How does a small protein hold on to a surface where oily rings lie among long, charged side chains? Burying a ring pays, but burying a charge is costly unless it finds a partner. Such a surface occurs on RsmD, the bacterial 16S rRNA (guanine(966)-N(2))-methyltransferase, and our binder is a three-helix miniprotein of 72 residues. All structures and outcomes here are model-based predictions, and none has been tested experimentally.

The target sequence: MRIIAGKFKKAKLISVKSRNTRPTTDFLKEVIFSVLGDCEDKHTLDLYAGSGSLGLEALSRGAKTAVFVDMSENSIKAIKANLQKLNCAEICRIHKKKVAPYLKFESGNFDFIFVDPPYNKDLINPTVELIFNNHLLTENGKIIIERSKNETLKTEWSCYKIYDKDYGDSAVTLLANKIKE

The starting binder: QFQFSELRQKFLALFLRQEAAGLSDAEQYEIIKEEGRREMAKVDEDYDDDFVDDFTRRILEKARRYLRALNQ

Folding the sequences together gives this model.
């Protein structure tokens, strides 16, 4: 896995030593950031972060901060090594914790929240619900979900979808900030 | 925009009471931190001291920003 664009372009990321981690393909990462557009000065949150590929790409493209959350020690080690390699640890926070307990006590606001859990574990809907219920998005904030195409979001969020497209067995969905409604 | 969850509203109210009582920044920090520990103890999950400190700093930052916005 590598950084595609921005100030860390072509940097090879240290990978996670775990069979439970599915890496985001370079193709899907390019799709996500093409749809997101400008990352300059954005505050970002990378849930189920793995090696931190999504949050690190956002930083490379001008994001102001990134927070990484993963329960796996191997993921945390990879994230720390990548932050050290890229010399960007000062603008980052790392939490070794399950995502739901983390979100319950997070009080910040984020422009981009990446949700990339293991496929088909029923983690997406509870995660999105916590993000909305705890008001973790900025006014123009977006939730970026990478999922199996067979996973469905709660129908109540359909009006907040600004992007929803399948790519093989995967899908990318973006939700806008709910409070705009 | 100062929207808070139910939990965050509790901590804002606690902060405002401490401000009204004239407590120092250090006193406020310790009281918020201790209440944060109590709330986290209700969850069947472990929260280390670094996490509790991070929560406390961010809660106070948001609460102080809210108070400044009220005083404009």
């Amino acid at each position: 896995m590598r950084i595609i664009a921005g100030k860390f372009k072509k940097a090879k990321l240290i990978s996670v030593k775990s069979r439970n981690t599915r890496p985001t393909t370079d193709f899907l990462k390019e799709v996500i950031f093409s749809v997101l557009g400008d990352c300059e000065d954005k505050h970002t949150l990378d849930l189920y972060a793995g090696s931190g590929s999504l949050g690190l790409e956002a930083l490379s493209r001008g994001a102001k901060t990134a927070v990484f959350v993963d329960m796996s020690e191997n993921s945390i080690k990879a994230i720390k090594a990548n932050l050290q390699k890229l010399n960007c640890a000062e603008i980052c926070r790392i939490h070794k914790k399950k995502v739901a307990p983390y979100l319950k006590f997070e009080s910040g606001n984020f422009d981009f929240i990446f949700v990339d859990p293991p496929y088909n574990k029923d983690l997406i809907n509870p995660t999105v619900e916590l993000i909305f219920n705890n008001h973790l998005l900025t006014e123009n904030g977006k939730i970026i979900i990478e999922r199996s195409k067979n996973e469905t979001l709660k129908t109540e969020w359909s009006c907040y979808k600004i992007y929803d497209k399948d790519y093989g067995d995967s899908a990318v969905t973006l939700l806008a900030n709910k409070i705009k409604e | 925009q100062f929207q808070f969850s139910e939990l965050r509203q509790k901590f804002l109210a606690l902060f405002l009471r401490q401000e009204a009582a004239g407590l120092s920044d250090a006193e406020q920090y310790e009281i918020i931190k201790e209440e944060g520990r109590r709330e986290m103890a209700k969850v069947d999950e472990d929260y280390d001291d670094d996490f509790v400190d991070d929560f406390t700093r961010r809660i106070l930052e948001k609460a102080r920003r809210y108070l400044r916005a009220l005083n404009q």

On the target, a helix carries Pro101, Tyr102, Lys104 and Phe105, with Lys97 and Lys98 in the loop before it and Glu106 and Ser107 in the loop after. Arg93 and His95 lie on a strand, and Asn134 and His135 form another part of the site. At the outset, the binder's Leu7, Glu39, Met40, Val43, Tyr47, Phe51 and Phe55 all touch Phe105. Each candidate makes one or more swaps in the template, the best design so far, and is judged against it.

We begin with alanine in place of Gly36 and leucine in place of Tyr47, and the predicted outcome is a less stable complex. Gly36, in the second helix, has no lasting contact with the target. Tyr47, in the following loop, rests against the target's Lys97 and Phe105 and hydrogen-bonds to the backbone of Pro101. Leucine has neither ring nor hydroxyl, which may matter, but the candidate cannot be placed reliably on the target and either swap could be responsible.

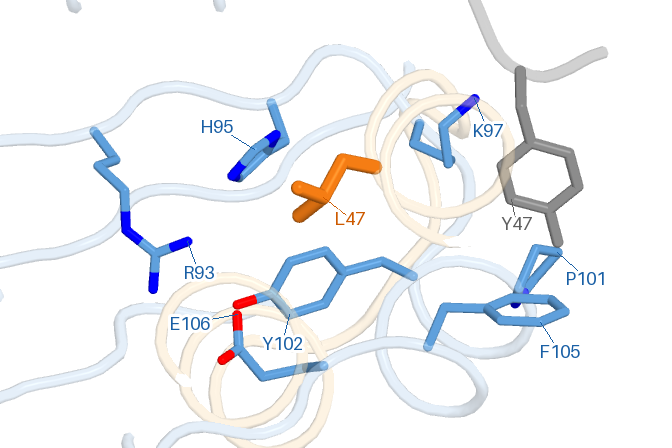
Leucine in place of Tyr47, laid onto the template's pose near Lys97, Pro101 and Phe105, with the old side chain gray, the new one orange and target residues blue. Each close-up shows one of several predicted models, with close polar atoms joined by dashes; the text follows the consensus of the predictions, so the two can differ.

Swap in aspartate in place of Glu45 and the binder is predicted to end up stronger. This loop residue keeps its negative charge and its contact with the target's Pro101, but is one carbon shorter. Elsewhere, the binder's Arg8 moves its hydrogen bond from the backbone of Glu106 to that of Ser107, Lys62 gives up its bond to Ser107, and Asp54 no longer sits close to the like-charged Glu106. These shifts do not clearly explain the gain. Asp45 enters the template.

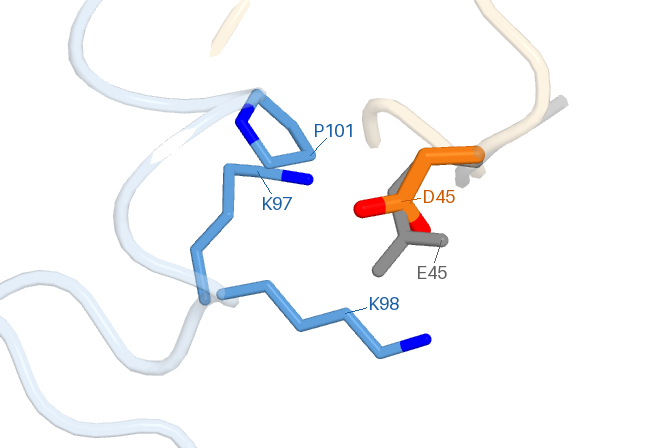
Aspartate in place of Glu45, beside the target's Lys97, Lys98 and Pro101.

Tyrosine in place of Asp45, with threonine in place of both Phe51 and Ile59, is predicted to disfavor binding strongly. No trustworthy pose emerges, so we can only consider what is removed. Ile59, in the third helix, merely grazes the target's Ser107, whereas Phe51 in the same helix lies against His95, Lys97, Tyr102 and Phe105. A small polar threonine could hardly cover that surface, though its share of the loss is unknown.

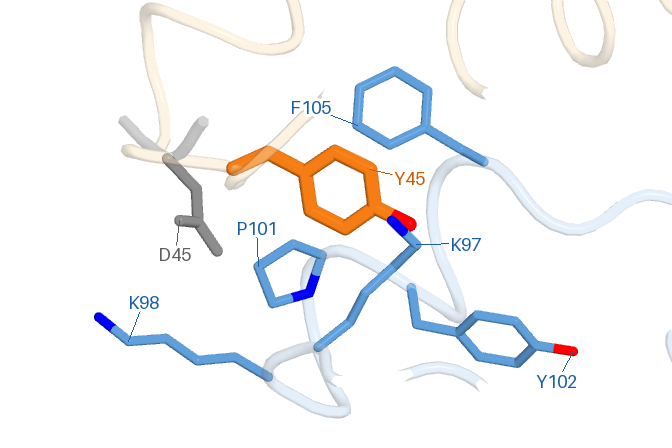
Tyrosine in place of Asp45, with the target's Lys97, Lys98, Pro101, Tyr102 and Phe105.

The candidate with leucine in place of Gln3, phenylalanine in place of Leu7 and glutamine in place of Arg8 is predicted to be a better binder than the template. Leu3, in the N-terminal tail, keeps the contact with the target's His135 and also reaches Ile179. In the first helix, Phe7 now meets Phe105 ring to ring, while Gln8 still touches Ser107 without arginine's hydrogen bond. More nonpolar contact is a plausible cause, but no single swap can be credited. All three are carried forward.

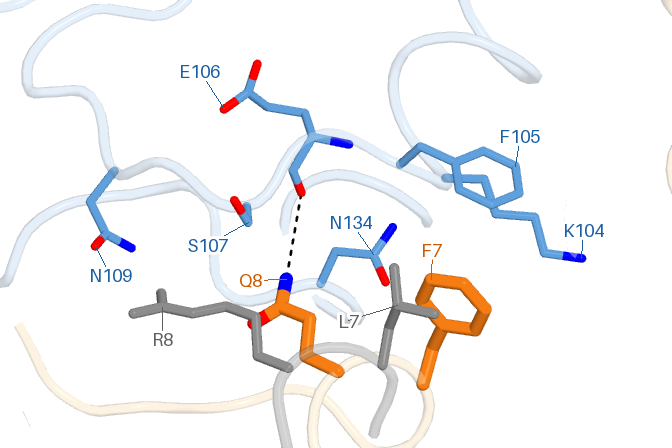
Glutamine in place of Arg8 and phenylalanine in place of Leu7, near the target's Lys104, Phe105, Glu106 and Ser107.

For aspartate in place of Phe7 and methionine in place of Tyr47, the computed result is weaker binding. Asp7 leaves the target's Phe105 for a salt bridge with Lys104. Met47 holds none of the tyrosine's contacts with Lys97, Pro101 or Phe105. The binder's Asp44 also gains a salt bridge, to Lys97, so the new charge pairs apparently fail to repay the lost ring packing and hydrogen bond.

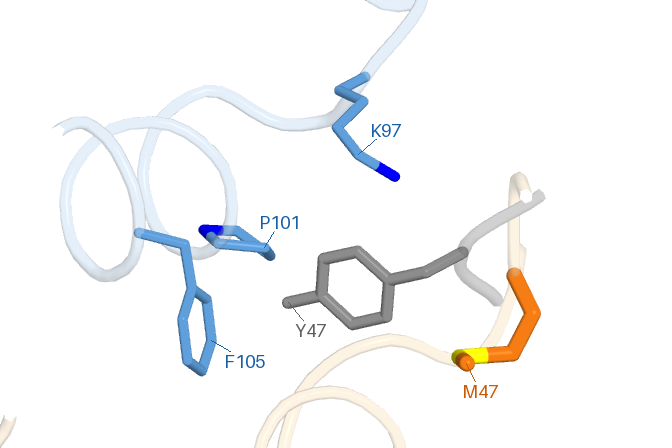
Methionine in place of Tyr47, near the target's Lys97, Pro101 and Phe105.

Phenylalanine in place of Asp45 is predicted to destabilize the complex. Where aspartate touches only the target's Pro101, the ring also reaches Lys97, Tyr102 and Phe105. However, the binder's Tyr47 loses its contact with Lys97 and its hydrogen bond to Pro101, and Glu39 leaves Phe105. The ring seems to compete with its neighbors, and it removes a negative charge near two target lysines. A side chain can touch more while the whole interface fares worse.

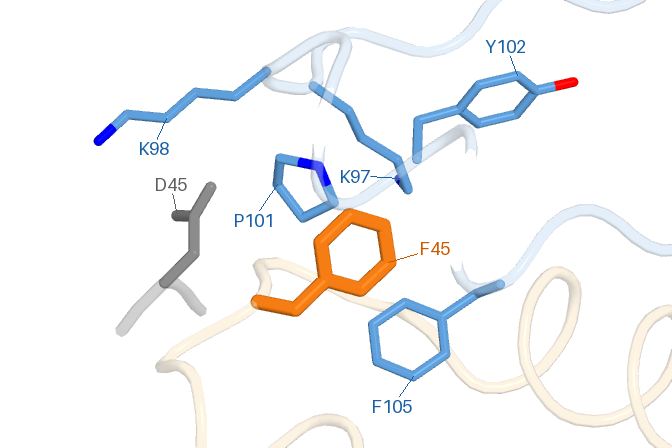
Phenylalanine in place of Asp45, among the target's Lys97, Lys98, Pro101, Tyr102 and Phe105.

Put methionine in place of Gln18 and asparagine in place of Ala63, and the expected result is a stronger binder. These positions, in the first and third helices, make no persistent target contact before or after. Elsewhere, the binder's Phe7 gains Lys104 and Asp44 pairs with Lys97, while Val43, Asp45 and Asp46 lose contacts. Any benefit is presumably indirect, and the contacts do not account for it. Both swaps join the template.

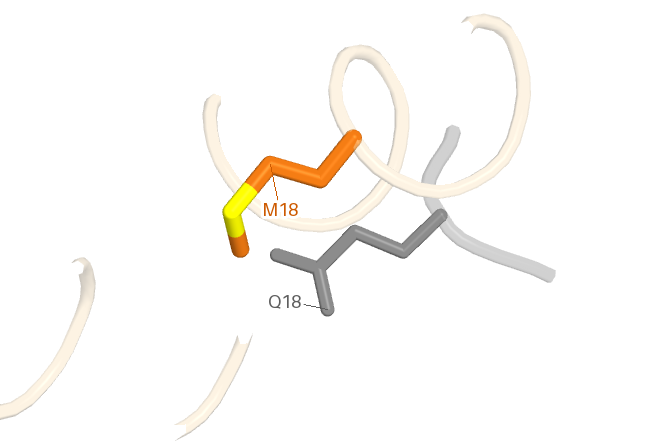
Methionine in place of Gln18, with no target residue close enough to be drawn.

Leucine in place of Val43, alanine in place of Val52 and lysine in place of Arg58 together favor binding in the model. Val43, at the end of the second helix, touches only the target's Pro101 in the template. Leucine extends to Lys104 and Phe105 as well, and the backbone of both Leu43 and Asp44 now hydrogen-bonds to Lys98, although Asp44 loses its salt bridge. In the third helix, position 52 stays clear of the target, and Lys58 keeps the salt bridge to Glu106 without arginine's close approach to the positive Arg93. Better packing and less repulsion could both contribute, and all three swaps are kept.

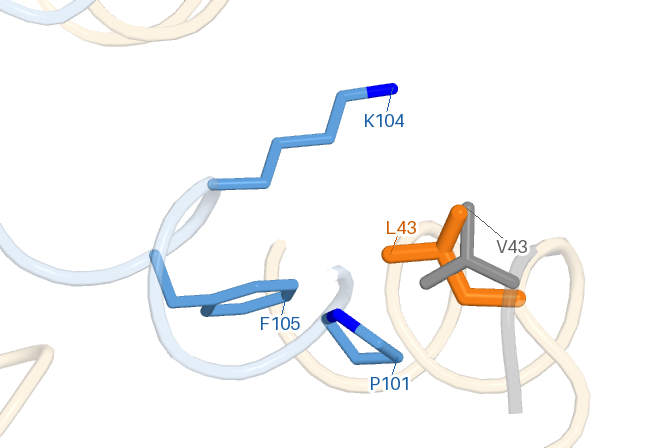
Leucine in place of Val43, beside the target's Pro101, Lys104 and Phe105.

With proline in place of Leu3, leucine in place of Phe7 and valine in place of Leu43, the candidate is predicted to be a far worse binder than the template. Pro3 and Leu7 touch the same target residues as their predecessors. Val43 retains only Phe105, and the backbone bonds from positions 43 and 44 to Lys98 disappear. The visible damage centers on position 43, though the other swaps may add to it.

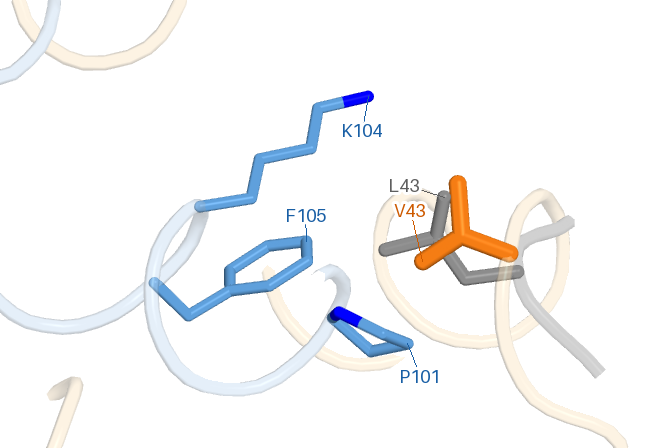
Valine in place of Leu43, beside the target's Pro101, Lys104 and Phe105.

Computed for serine in place of Phe55: much weaker binding. The third-helix ring packs against the target's Phe105, which serine scarcely reaches. The backbone bond from Leu43 to Lys98 also goes, and a new salt bridge from Asp44 to that lysine does not rescue the design. This lone swap suggests that position 55 needs nonpolar bulk, to cover Phe105 and perhaps to support the binder's own fold.

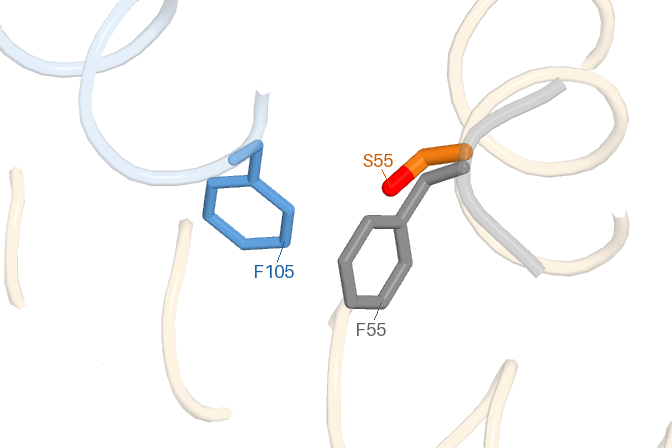
Serine in place of Phe55, facing the target's Phe105.

The predicted outcome of aspartate in place of Phe4 and tyrosine in place of Leu43 is a greatly destabilized complex. In the tail, Asp4 hydrogen-bonds to the target's His135, which phenylalanine only brushes, but Leu3 and Ser5 lose their hold on His135 and Asn134. Tyr43 adds a hydrogen bond to Lys104 yet lets go of Phe105, and Asp44 loses its backbone bond to Lys98. Both regions trade packing for polar bonds, and we cannot say which trade costs more.

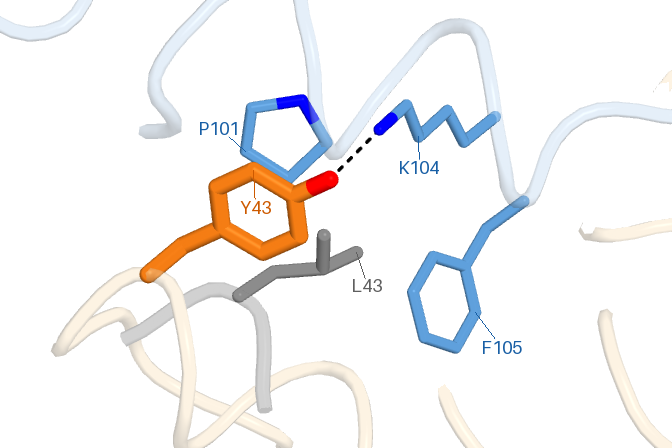
Tyrosine in place of Leu43, near the target's Pro101, Lys104 and Phe105.

Swap in isoleucine in place of Leu43 and the binder is predicted to end up far weaker. Isoleucine touches only the target's Pro101, and the hydrogen bonds linking binder residues 43 to 45 with Lys98 vanish. Since the two side chains are isomers, this points to shape. Isoleucine, like valine, branches right beside the backbone, whereas leucine branches one carbon farther out, which probably lets it reach Lys104 and Phe105 while the adjoining loop stays seated.

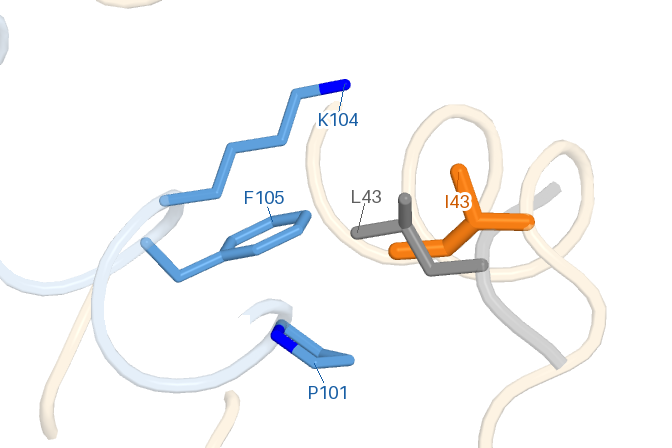
Isoleucine in place of Leu43, beside the target's Pro101, Lys104 and Phe105.

Glutamine in place of Leu3 has a roughly neutral predicted influence on binding. Either side chain lies against the target's His135, so this tail position seems to accept polar and nonpolar residues alike. That hints that the earlier gain from changing positions 3, 7 and 8 owes more to the latter two. The template keeps Leu3.

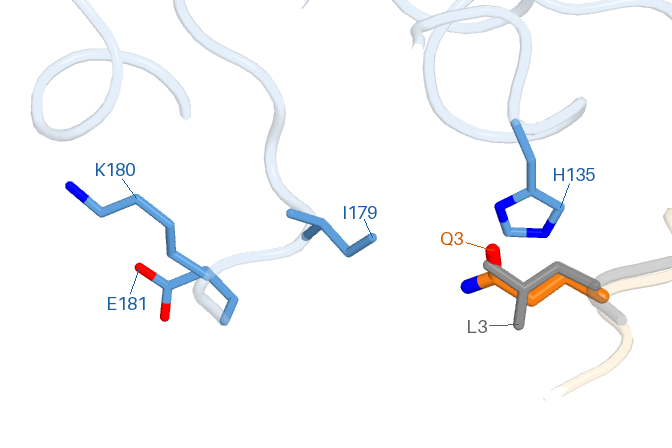
Glutamine in place of Leu3, near the target's His135 and Ile179.

The candidate with glutamine in place of Asp46 and valine in place of Phe55 is modelled as a much poorer binder than the template. Loop residue 46 still bonds to the target's Lys97 through its backbone, but its negative charge is gone. Val55 still touches Phe105, with less surface to offer, and Leu43 again loses its bond to Lys98. The resemblance to the serine result implicates position 55, although the lost charge may matter too.

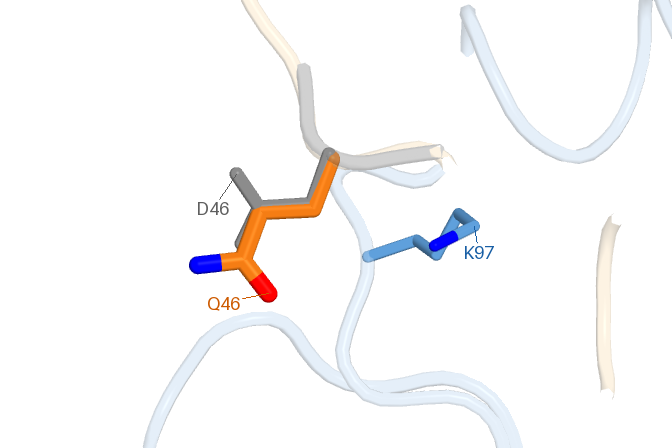
Glutamine in place of Asp46, beside the target's Lys97.

For alanine in place of Gln1, computed binding is essentially unaltered. Neither residue makes a lasting target contact from the tip of the tail, so there is little to gain or lose. Gln1 stays.

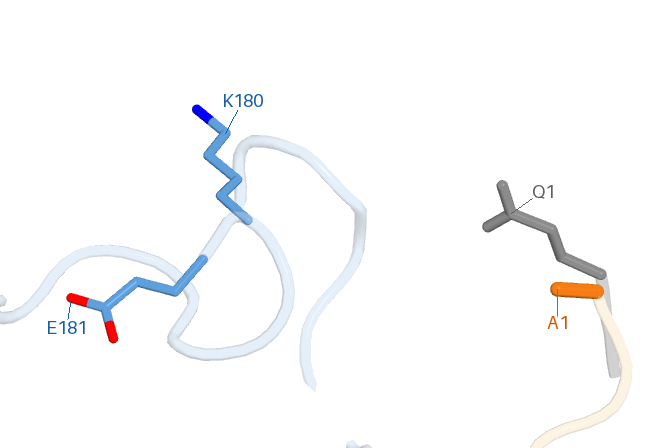
Alanine in place of Gln1, near the target's Lys180 and Glu181.

The best design overall is thus the template that received Leu43, Ala52 and Lys58, having already gained Asp45, Leu3, Phe7, Gln8, Met18 and Asn63. It is predicted to bind far better than the starting design, with a confidently modelled interface.

Its sequence: QFLFSEFQQKFLALFLRMEAAGLSDAEQYEIIKEEGRREMAKLDDDYDDDFADDFTRKILEKNRRYLRALNQ

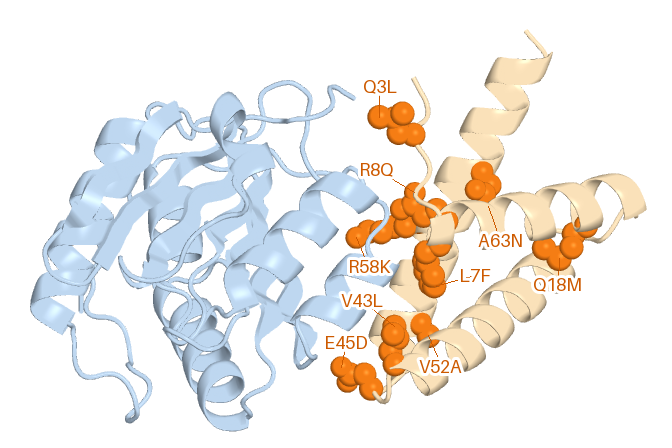
The whole final complex, with the target pale blue, the binder pale orange and the side chains that differ from the start as orange spheres.

What, then, does this target want? The predictions favor a nonpolar collar around its Phe105, formed by the binder's Phe7, Met40, Leu43, Tyr47, Phe51 and Phe55. The clearest preferences are for leucine at 43 and a large nonpolar side chain such as phenylalanine at 55. The rings at 7, 47 and 51 look worth keeping, though they are only ever changed alongside other residues.

Around the collar, the predictions favor an acidic loop against the target's Lys97 and Lys98, with a short aspartate at 45, backbone hydrogen bonds from positions 43 to 46, and a salt bridge from Asp48. On the third helix, Asp54 pairs with the target's Arg93 and Lys58 with its Glu106. Position 1 tolerates alanine, and position 3 glutamine. The models disfavor branching next to the backbone at 43, a small residue at 55, a bulky ring at 45, and polar bonds gained at the expense of packing on Phe105.